The target was a WYL domain-containing protein from Clostridium, or possibly a single domain of it. Its site spanned strands, helices and loops, mixing nonpolar side chains with several acidic ones.

Target sequence: MKPLGLLFNEYYFYLVGEIKGKSNEIVFRIDRFIEYFVTNERFSVMYKDRFKEGEFLNKIQYMYTGELVKIQFKFRGRSLEAVLDRLPTANVITYDNEVPIIEAEVYWEGVKRWILSQQQYIEVIKPEEFRSEIKKL

The starting design, a 64-residue minibinder that met the site with two helices: SREEIKARSKREIKRNLKILFKYQAKFIRLKKEGAPYLEIHEARRKAANAALELVKLAQEYFAQ

Modelled complex:
Amino acid sequence: MKPLGLLFNEYYFYLVGEIKGKSNEIVFRIDRFIEYFVTNERFSVMYKDRFKEGEFLNKIQYMYTGELVKIQFKFRGRSLEAVLDRLPTANVITYDNEVPIIEAEVYWEGVKRWILSQQQYIEVIKPEEFRSEIKKL
Amino acid sequence: SREEIKARSKREIKRNLKILFKYQAKFIRLKKEGAPYLEIHEARRKAANAALELVKLAQEYFAQ
């Protein structure tokens, strides 16, 4: 199994993995999956801890696969809560003239799409490569 | 050595699992109690950081 990334819903965090010989990505509740490897025990629970596919689709919120990056950005929109809900690792690190500066550890491609949808409110500060890429668009 | 990397990885996994369990439970409790949003988010953030660290550790462990 190849661990690909992190997903979350309202309450739980999930590991996305790729299983050799399977065409679909598999999602496991991360606390139970990682506990298995620490104890070196194979629980049949891994299959039963997979949510049914319909339940899984209803519970996915985003933090996708790909390159992991720590970003900083200014947010000039009205709903800071919507930002923090979208980026569960986010922290307001300071304010620049009452504009919150937010730092979060996120997956590059997933967050790029979201930032482009919020471009009028979000100004990327770091890293420079990401800032430059967003400005080109 | 490989055995030293595995021992370090297991120790870090156990530490982050404890953090994840603690703050995931706190997040859920605070949300059910209707606590102030920033308190709820702070607990969620600590759980999210631990979960992310667990993904990183799993990726390192299985890359070997």

All structures and binding effects described here were computed, and however plausible, none was measured. Each mutant was built on and compared with the reference, the best design so far.

Phe21Leu with Ala48Leu was predicted to impair binding. Phe21 had rested against target Asp31, and Ala48 against target Phe13, Pro88 and Thr89. The mutant could not be placed reliably, so its contacts were unknown. Leucine may have been too large for the alanine's space, but the substitutions were not tested separately.

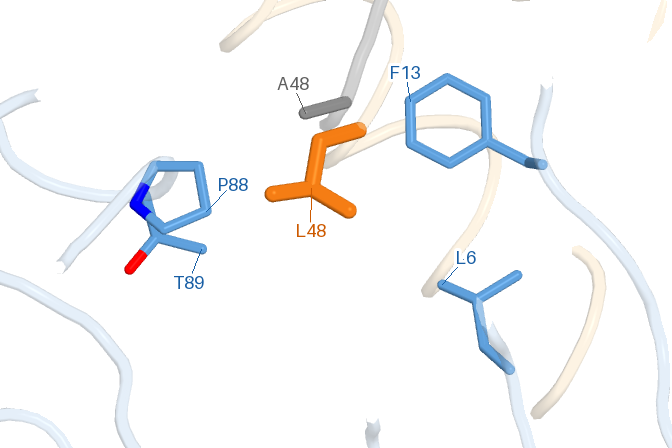
Ala48Leu beside target Phe13, Pro88 and Thr89, with the old side chain gray, the new one orange and target residues blue. Only one of the repeated predictions is pictured each time, with dashes for its possible hydrogen bonds; only those that persist from model to model count as bonds in the text.

Lys10Ile with Ala58Leu was favored by the calculation and became the reference. On the first helix, Lys10 had lacked a steady partner, whereas isoleucine reached target Phe37. On the second, Ala58 had touched only target Pro3, while leucine added Leu15, Phe33, Ile34 and Phe37. Together they probably buried more of this nonpolar patch, shielding it from water.

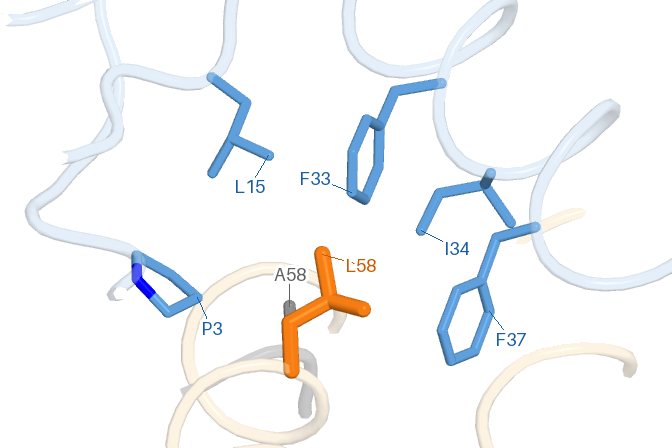
Ala58Leu among target Pro3, Leu15, Phe33, Ile34 and Phe37.

Combining Leu17Tyr and Ala51Val was predicted to impair binding. Tyrosine kept leucine's partners, target Asp31 and Ile34, and valine added target Ile30 to alanine's Leu6 and Phe13. However, binder Ile10 lost target Phe37, and binder Phe21 lost target Asp31. The extra bulk may have shifted the helices, trading some contacts for others.

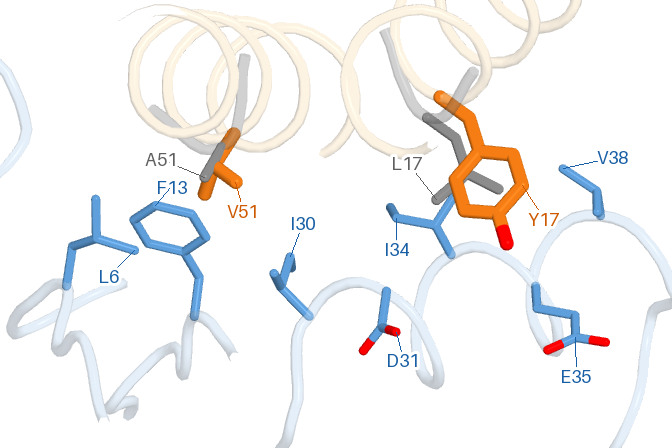
Ala51Val and Leu17Tyr with target Leu6, Phe13, Ile30, Asp31 and Ile34.

The mutant carrying Lys31Arg and Arg45Leu was disfavored by the calculation. Arg31 preserved the salt bridge to target Glu10 but lost lysine's contact with target Tyr11. Leu45 lay against target Thr89 and Asn91, as arginine had, though a purely nonpolar side chain may have suited these polar neighbors less well.

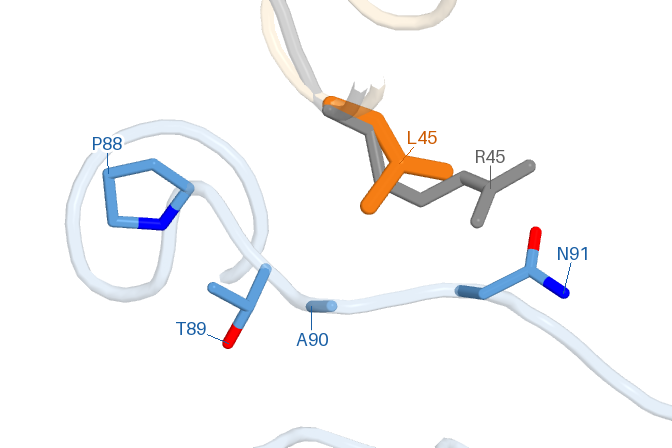
Arg45Leu near target Thr89 and Asn91.

For Gln24Tyr with Gln59Val, the prediction was impaired binding. Tyrosine kept glutamine's hydrogen bond to the backbone of target Tyr11 and spread onto Tyr12 and Phe13. Valine still touched target Pro3, but its side chain could not replace glutamine's hydrogen bond to that backbone. This loss, along with lost packing by binder Ile10 and Ile13, may have outweighed the new contacts.

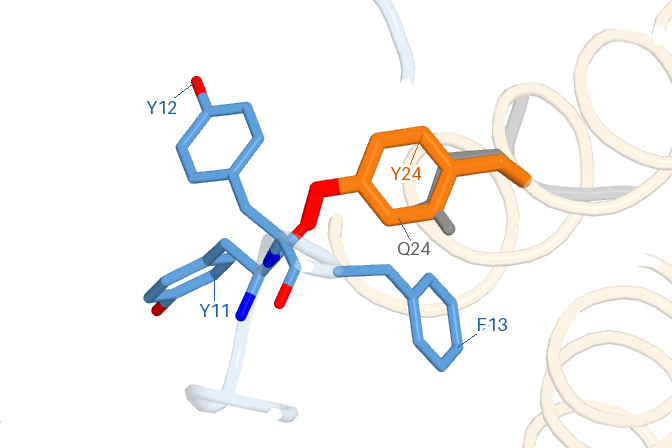
Gln24Tyr beside target Tyr11, Tyr12 and Phe13.

Pairing Ala51Val with Gln59Val was predicted to impair binding greatly. Val51 again reached target Ile30, while Val59 lacked the backbone hydrogen bond and only grazed target Pro3. Binder Leu52 also came away from target Leu6 and Tyr107. Each valine had now appeared in different disfavored pairs, casting suspicion on both without isolating either.

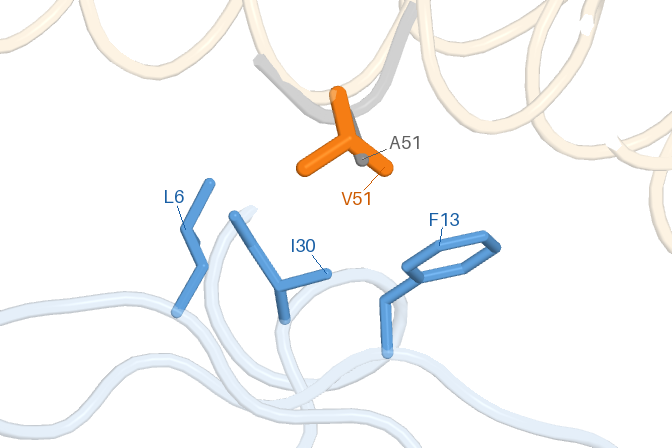
Ala51Val among target Leu6, Phe13 and Ile30.

Lys31Ala with Arg44Asn was strongly disfavored by the calculation. Lys31 had formed a salt bridge with target Glu10, and Arg44 had hydrogen-bonded to the target backbone at Asn9, Glu10 and Asp85. No dependable structure of the complex emerged. Shorter, uncharged side chains presumably lacked both the reach and the attraction to this acidic region.

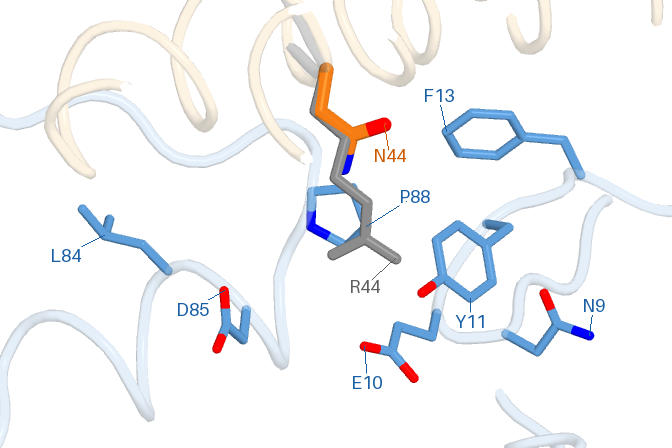
Arg44Asn, laid onto the reference's pose, near target Asn9, Glu10, Asp85 and Pro88.

Gln24Leu and Leu52Met together were predicted to impair binding. Leu24 exchanged a hydrogen bond to the backbone of target Tyr11 for packing against target Phe13. Met52 retained target Leu6, Leu68 and Glu105 but swapped Tyr107 for Thr89. The cost may have come from the missing polar contact or from methionine's flexibility, which makes it harder to hold in place.

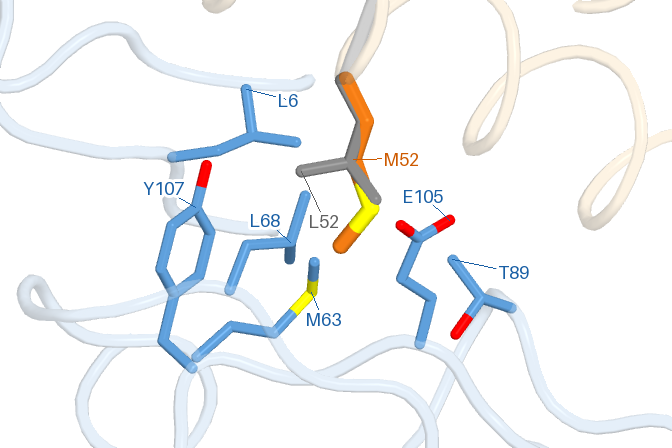
Leu52Met among target Leu6, Leu68, Thr89, Glu105 and Tyr107.

Given Leu52Ile and Gln59Lys, the calculation disfavored the mutant. Isoleucine, the same size as leucine but branched nearer the backbone, kept target Leu68 and Glu105 and lost Leu6 and Tyr107. Lysine lay along target Pro3 and Leu4 without glutamine's backbone hydrogen bond. The lost packing suggested that shape mattered at binder position 52, beyond simply being nonpolar.

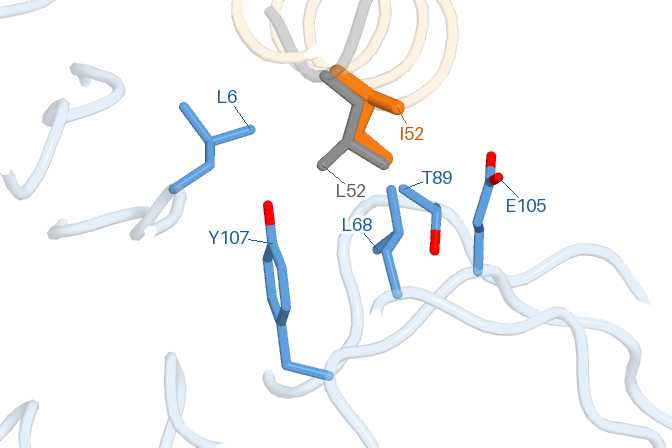
Leu52Ile with target Leu6, Leu68, Glu105 and Tyr107.

Tyr37Ile with Arg45Gln left predicted binding about the same, and the reference was kept. Tyr37 had packed against target Glu81, Leu84 and Asp85 and made hydrogen bonds there; isoleucine merely touched Glu81. Gln45 kept target Thr89, lost Asn91 and gained a hydrogen bond to the backbone of Ala90. Either gains offset losses, or the tyrosine contributed less than its contacts suggested.

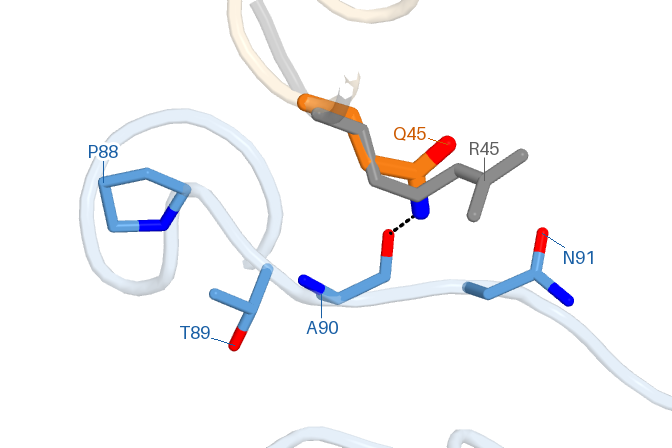
Arg45Gln beside target Thr89, Ala90 and Asn91.

Arg45Leu, this time with Ala47Lys, was predicted to impair binding. Leu45 again retained target Thr89 and Asn91. Where alanine had hardly reached target Phe13, lysine packed against it and hydrogen-bonded to the backbone of target Tyr11. As in the earlier Arg45Leu mutant, binder Arg44 lost its bond to the backbone of target Asp85, but so had it in the neutral Arg45Gln mutant, so that loss alone was no explanation.

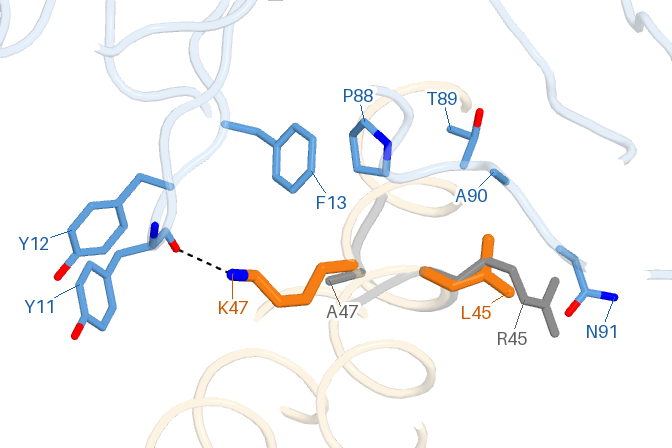
Arg45Leu and Ala47Lys with target Tyr11, Phe13, Thr89 and Asn91.

A large impairment was predicted once before for a valine pair at the interface; here the substitutions were Ala51Ile and Phe62Val, and the calculation strongly disfavored them. Ala51 had sat against target Leu6 and Phe13, and Phe62 against target Met1, Pro3 and Phe37. Neither replacement held a stable contact. Isoleucine was probably too bulky for the alanine's place, and valine too short to stand in for the ring.

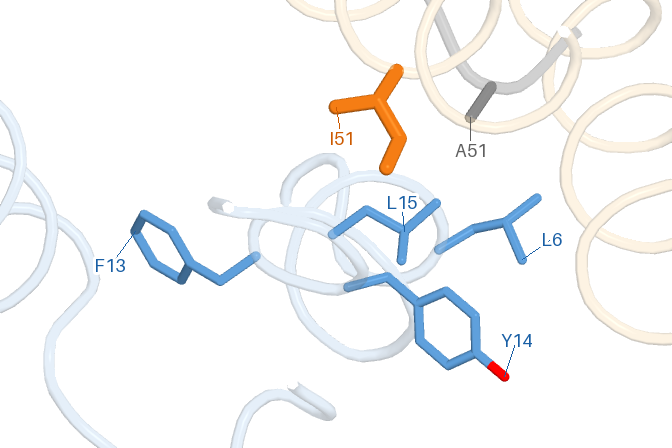
Ala51Ile near target Leu6, Phe13, Tyr14 and Leu15.

Leu17Val with Arg44Tyr was predicted to impair binding severely. The shorter Val17 kept target Ile34 but lost Asp31. Tyr44 packed against target Phe13 and Pro88 and still bonded to the backbone of Asn9, yet gave up arginine's bonds to Glu10 and Asp85. A lone hydroxyl seemed a poor replacement for a charged group that donates hydrogen bonds in several directions.

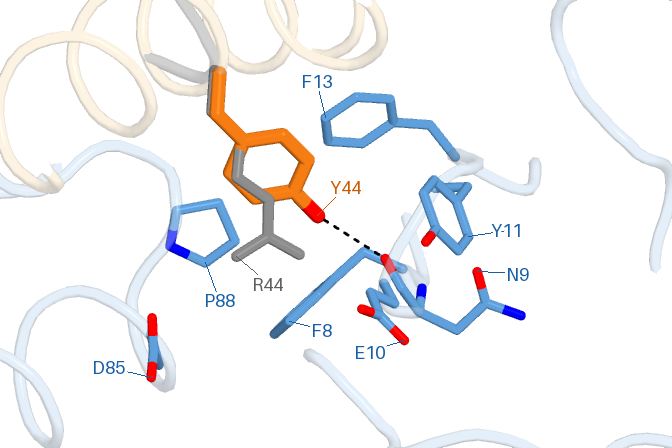
Arg44Tyr among target Asn9, Glu10, Phe13, Asp85 and Pro88.

Ile13Met with Phe21Leu was predicted to improve binding, and this mutant became the reference. Ile13 had touched only target Ile34, whereas the longer methionine also reached Phe37 and Val38. Leu21 kept target Asp31 and released Glu35, which binder Leu17 picked up, while binder Gln24 gained a hydrogen bond to target Asp31. Wider nonpolar coverage was a plausible cause, though the credit belonged to the pair. The result also made Ala48Leu the likelier problem in the first mutant.

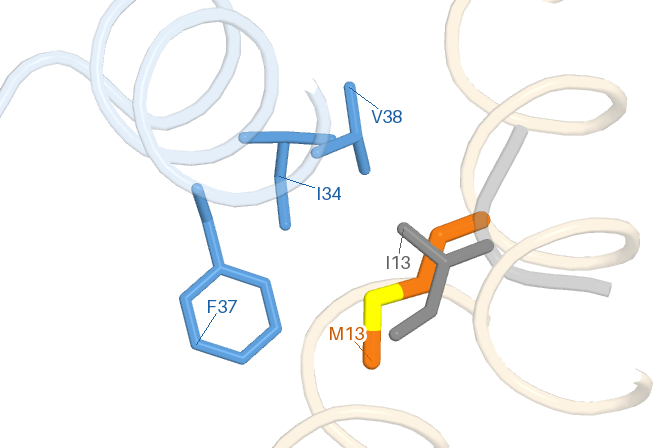
Ile13Met beside target Ile34, Phe37 and Val38.

With His41Tyr and Arg44Trp, predicted binding was greatly impaired. Tyr41 left histidine's partners, target Leu84, Pro88 and the Ala90 backbone, for Thr89 and Glu105. Tryptophan added target Phe13, Met63 and Thr89 but forfeited arginine's salt bridge and backbone hydrogen bond with target Asp85. Extra aromatic packing apparently could not make up for the lost polar anchors.

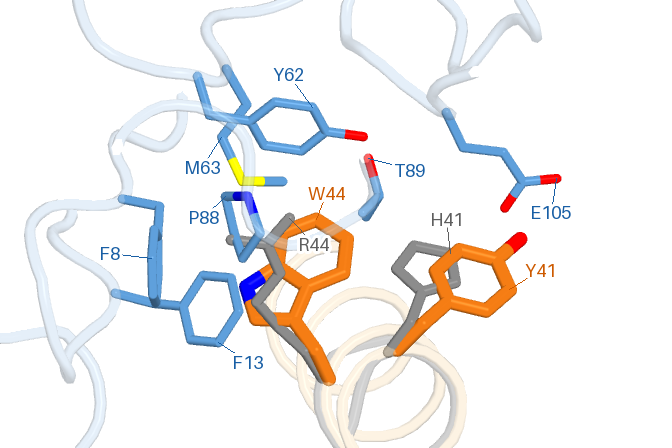
Arg44Trp and His41Tyr, with the old binder laid onto the new pose, near target Phe8, Phe13, Met63, Pro88, Thr89 and Glu105.

Leu58Ile plus Phe62Val was heavily disfavored by the calculation. Ile58 kept target Pro3, Leu15, Phe33 and Ile34, and Val62 kept target Pro3, but both lost target Phe37. With no contact changes elsewhere, uncovering that aromatic ring was the likeliest explanation.

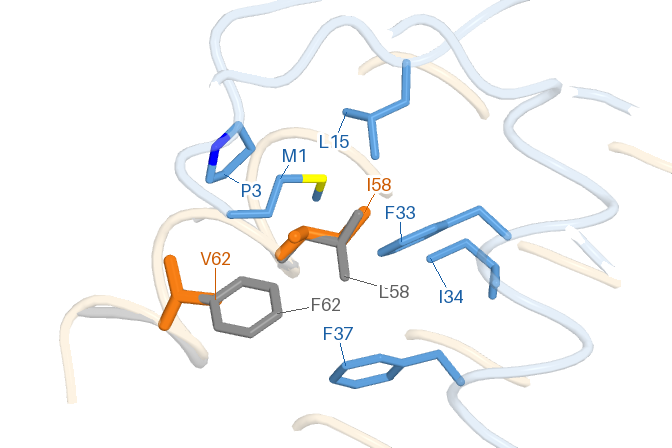
Leu58Ile and Phe62Val with target Pro3, Leu15, Phe33, Ile34 and Phe37.

Introducing Gln24Trp and Tyr37Arg was predicted to impair binding sharply. Tryptophan contacted target Glu10, Tyr11 and Phe13 but lost glutamine's hydrogen bond to target Asp31, and binder Phe27 and Ile28 parted from target Tyr11. Arg37 lost tyrosine's hydrogen bonds and touched only target Glu81. Since a similar loss had been tolerated in the Tyr37Ile mutant, crowding by tryptophan seemed the more probable cause.

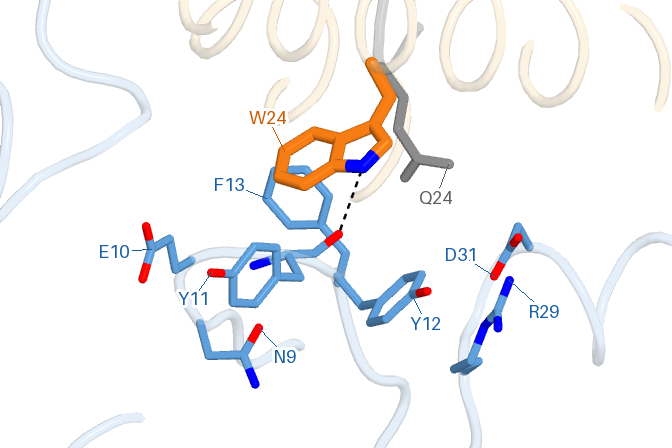
Gln24Trp among target Glu10, Tyr11, Tyr12, Phe13 and Asp31.

Met13Val with Tyr61Asp made little difference to predicted binding, so the reference stood. Valine kept target Ile34 and Phe37 but lost Val38. Asp61 touched target Phe37, as tyrosine had, while binder Phe62 slipped off that ring and met target Lys2. These positions appeared forgiving, perhaps because binder Leu58 still covered target Phe37.

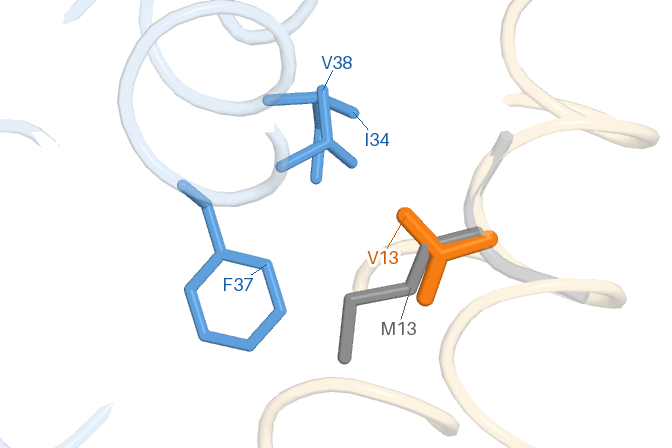
Met13Val beside target Ile34, Phe37 and Val38.

The best design overall carried Lys10Ile, Ile13Met, Phe21Leu and Ala58Leu, and was predicted to bind far better than the starting design.

Final sequence: SREEIKARSIREMKRNLKILLKYQAKFIRLKKEGAPYLEIHEARRKAANAALELVKLLQEYFAQ

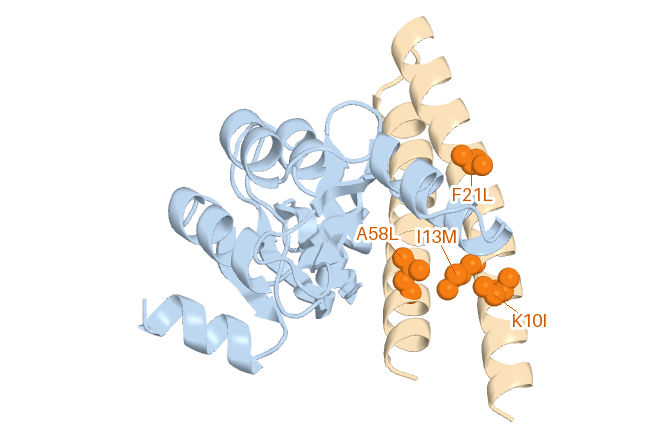
The whole final complex, with the target pale blue, the binder pale orange and side chains that differ from the start as orange spheres.

The predictions favored a binder that covered the target's nonpolar patch around Pro3, Ile34, Phe37 and Val38. On the binder, that meant leucine at position 58, phenylalanine at 62 and nonpolar side chains at 10 and 13. Near target Leu6 and Phe13, they favored keeping binder Ala48 and Ala51 small, with Leu52 alongside. The preferred polar anchors were binder Arg44 at target Asp85, binder Gln24 at target Asp31 and binder Gln59 at the backbone of target Pro3.

Because substitutions came in pairs, these preferences remained inferences. Binder positions 13, 37 and 61 allowed some variation, and 45 appeared to accept polar glutamine more readily than leucine. The calculations argued against adding bulk at 24, 48 or 51, replacing Arg44 or the anchoring glutamines, and putting side chains that branch near the backbone at 52, 58 or 62.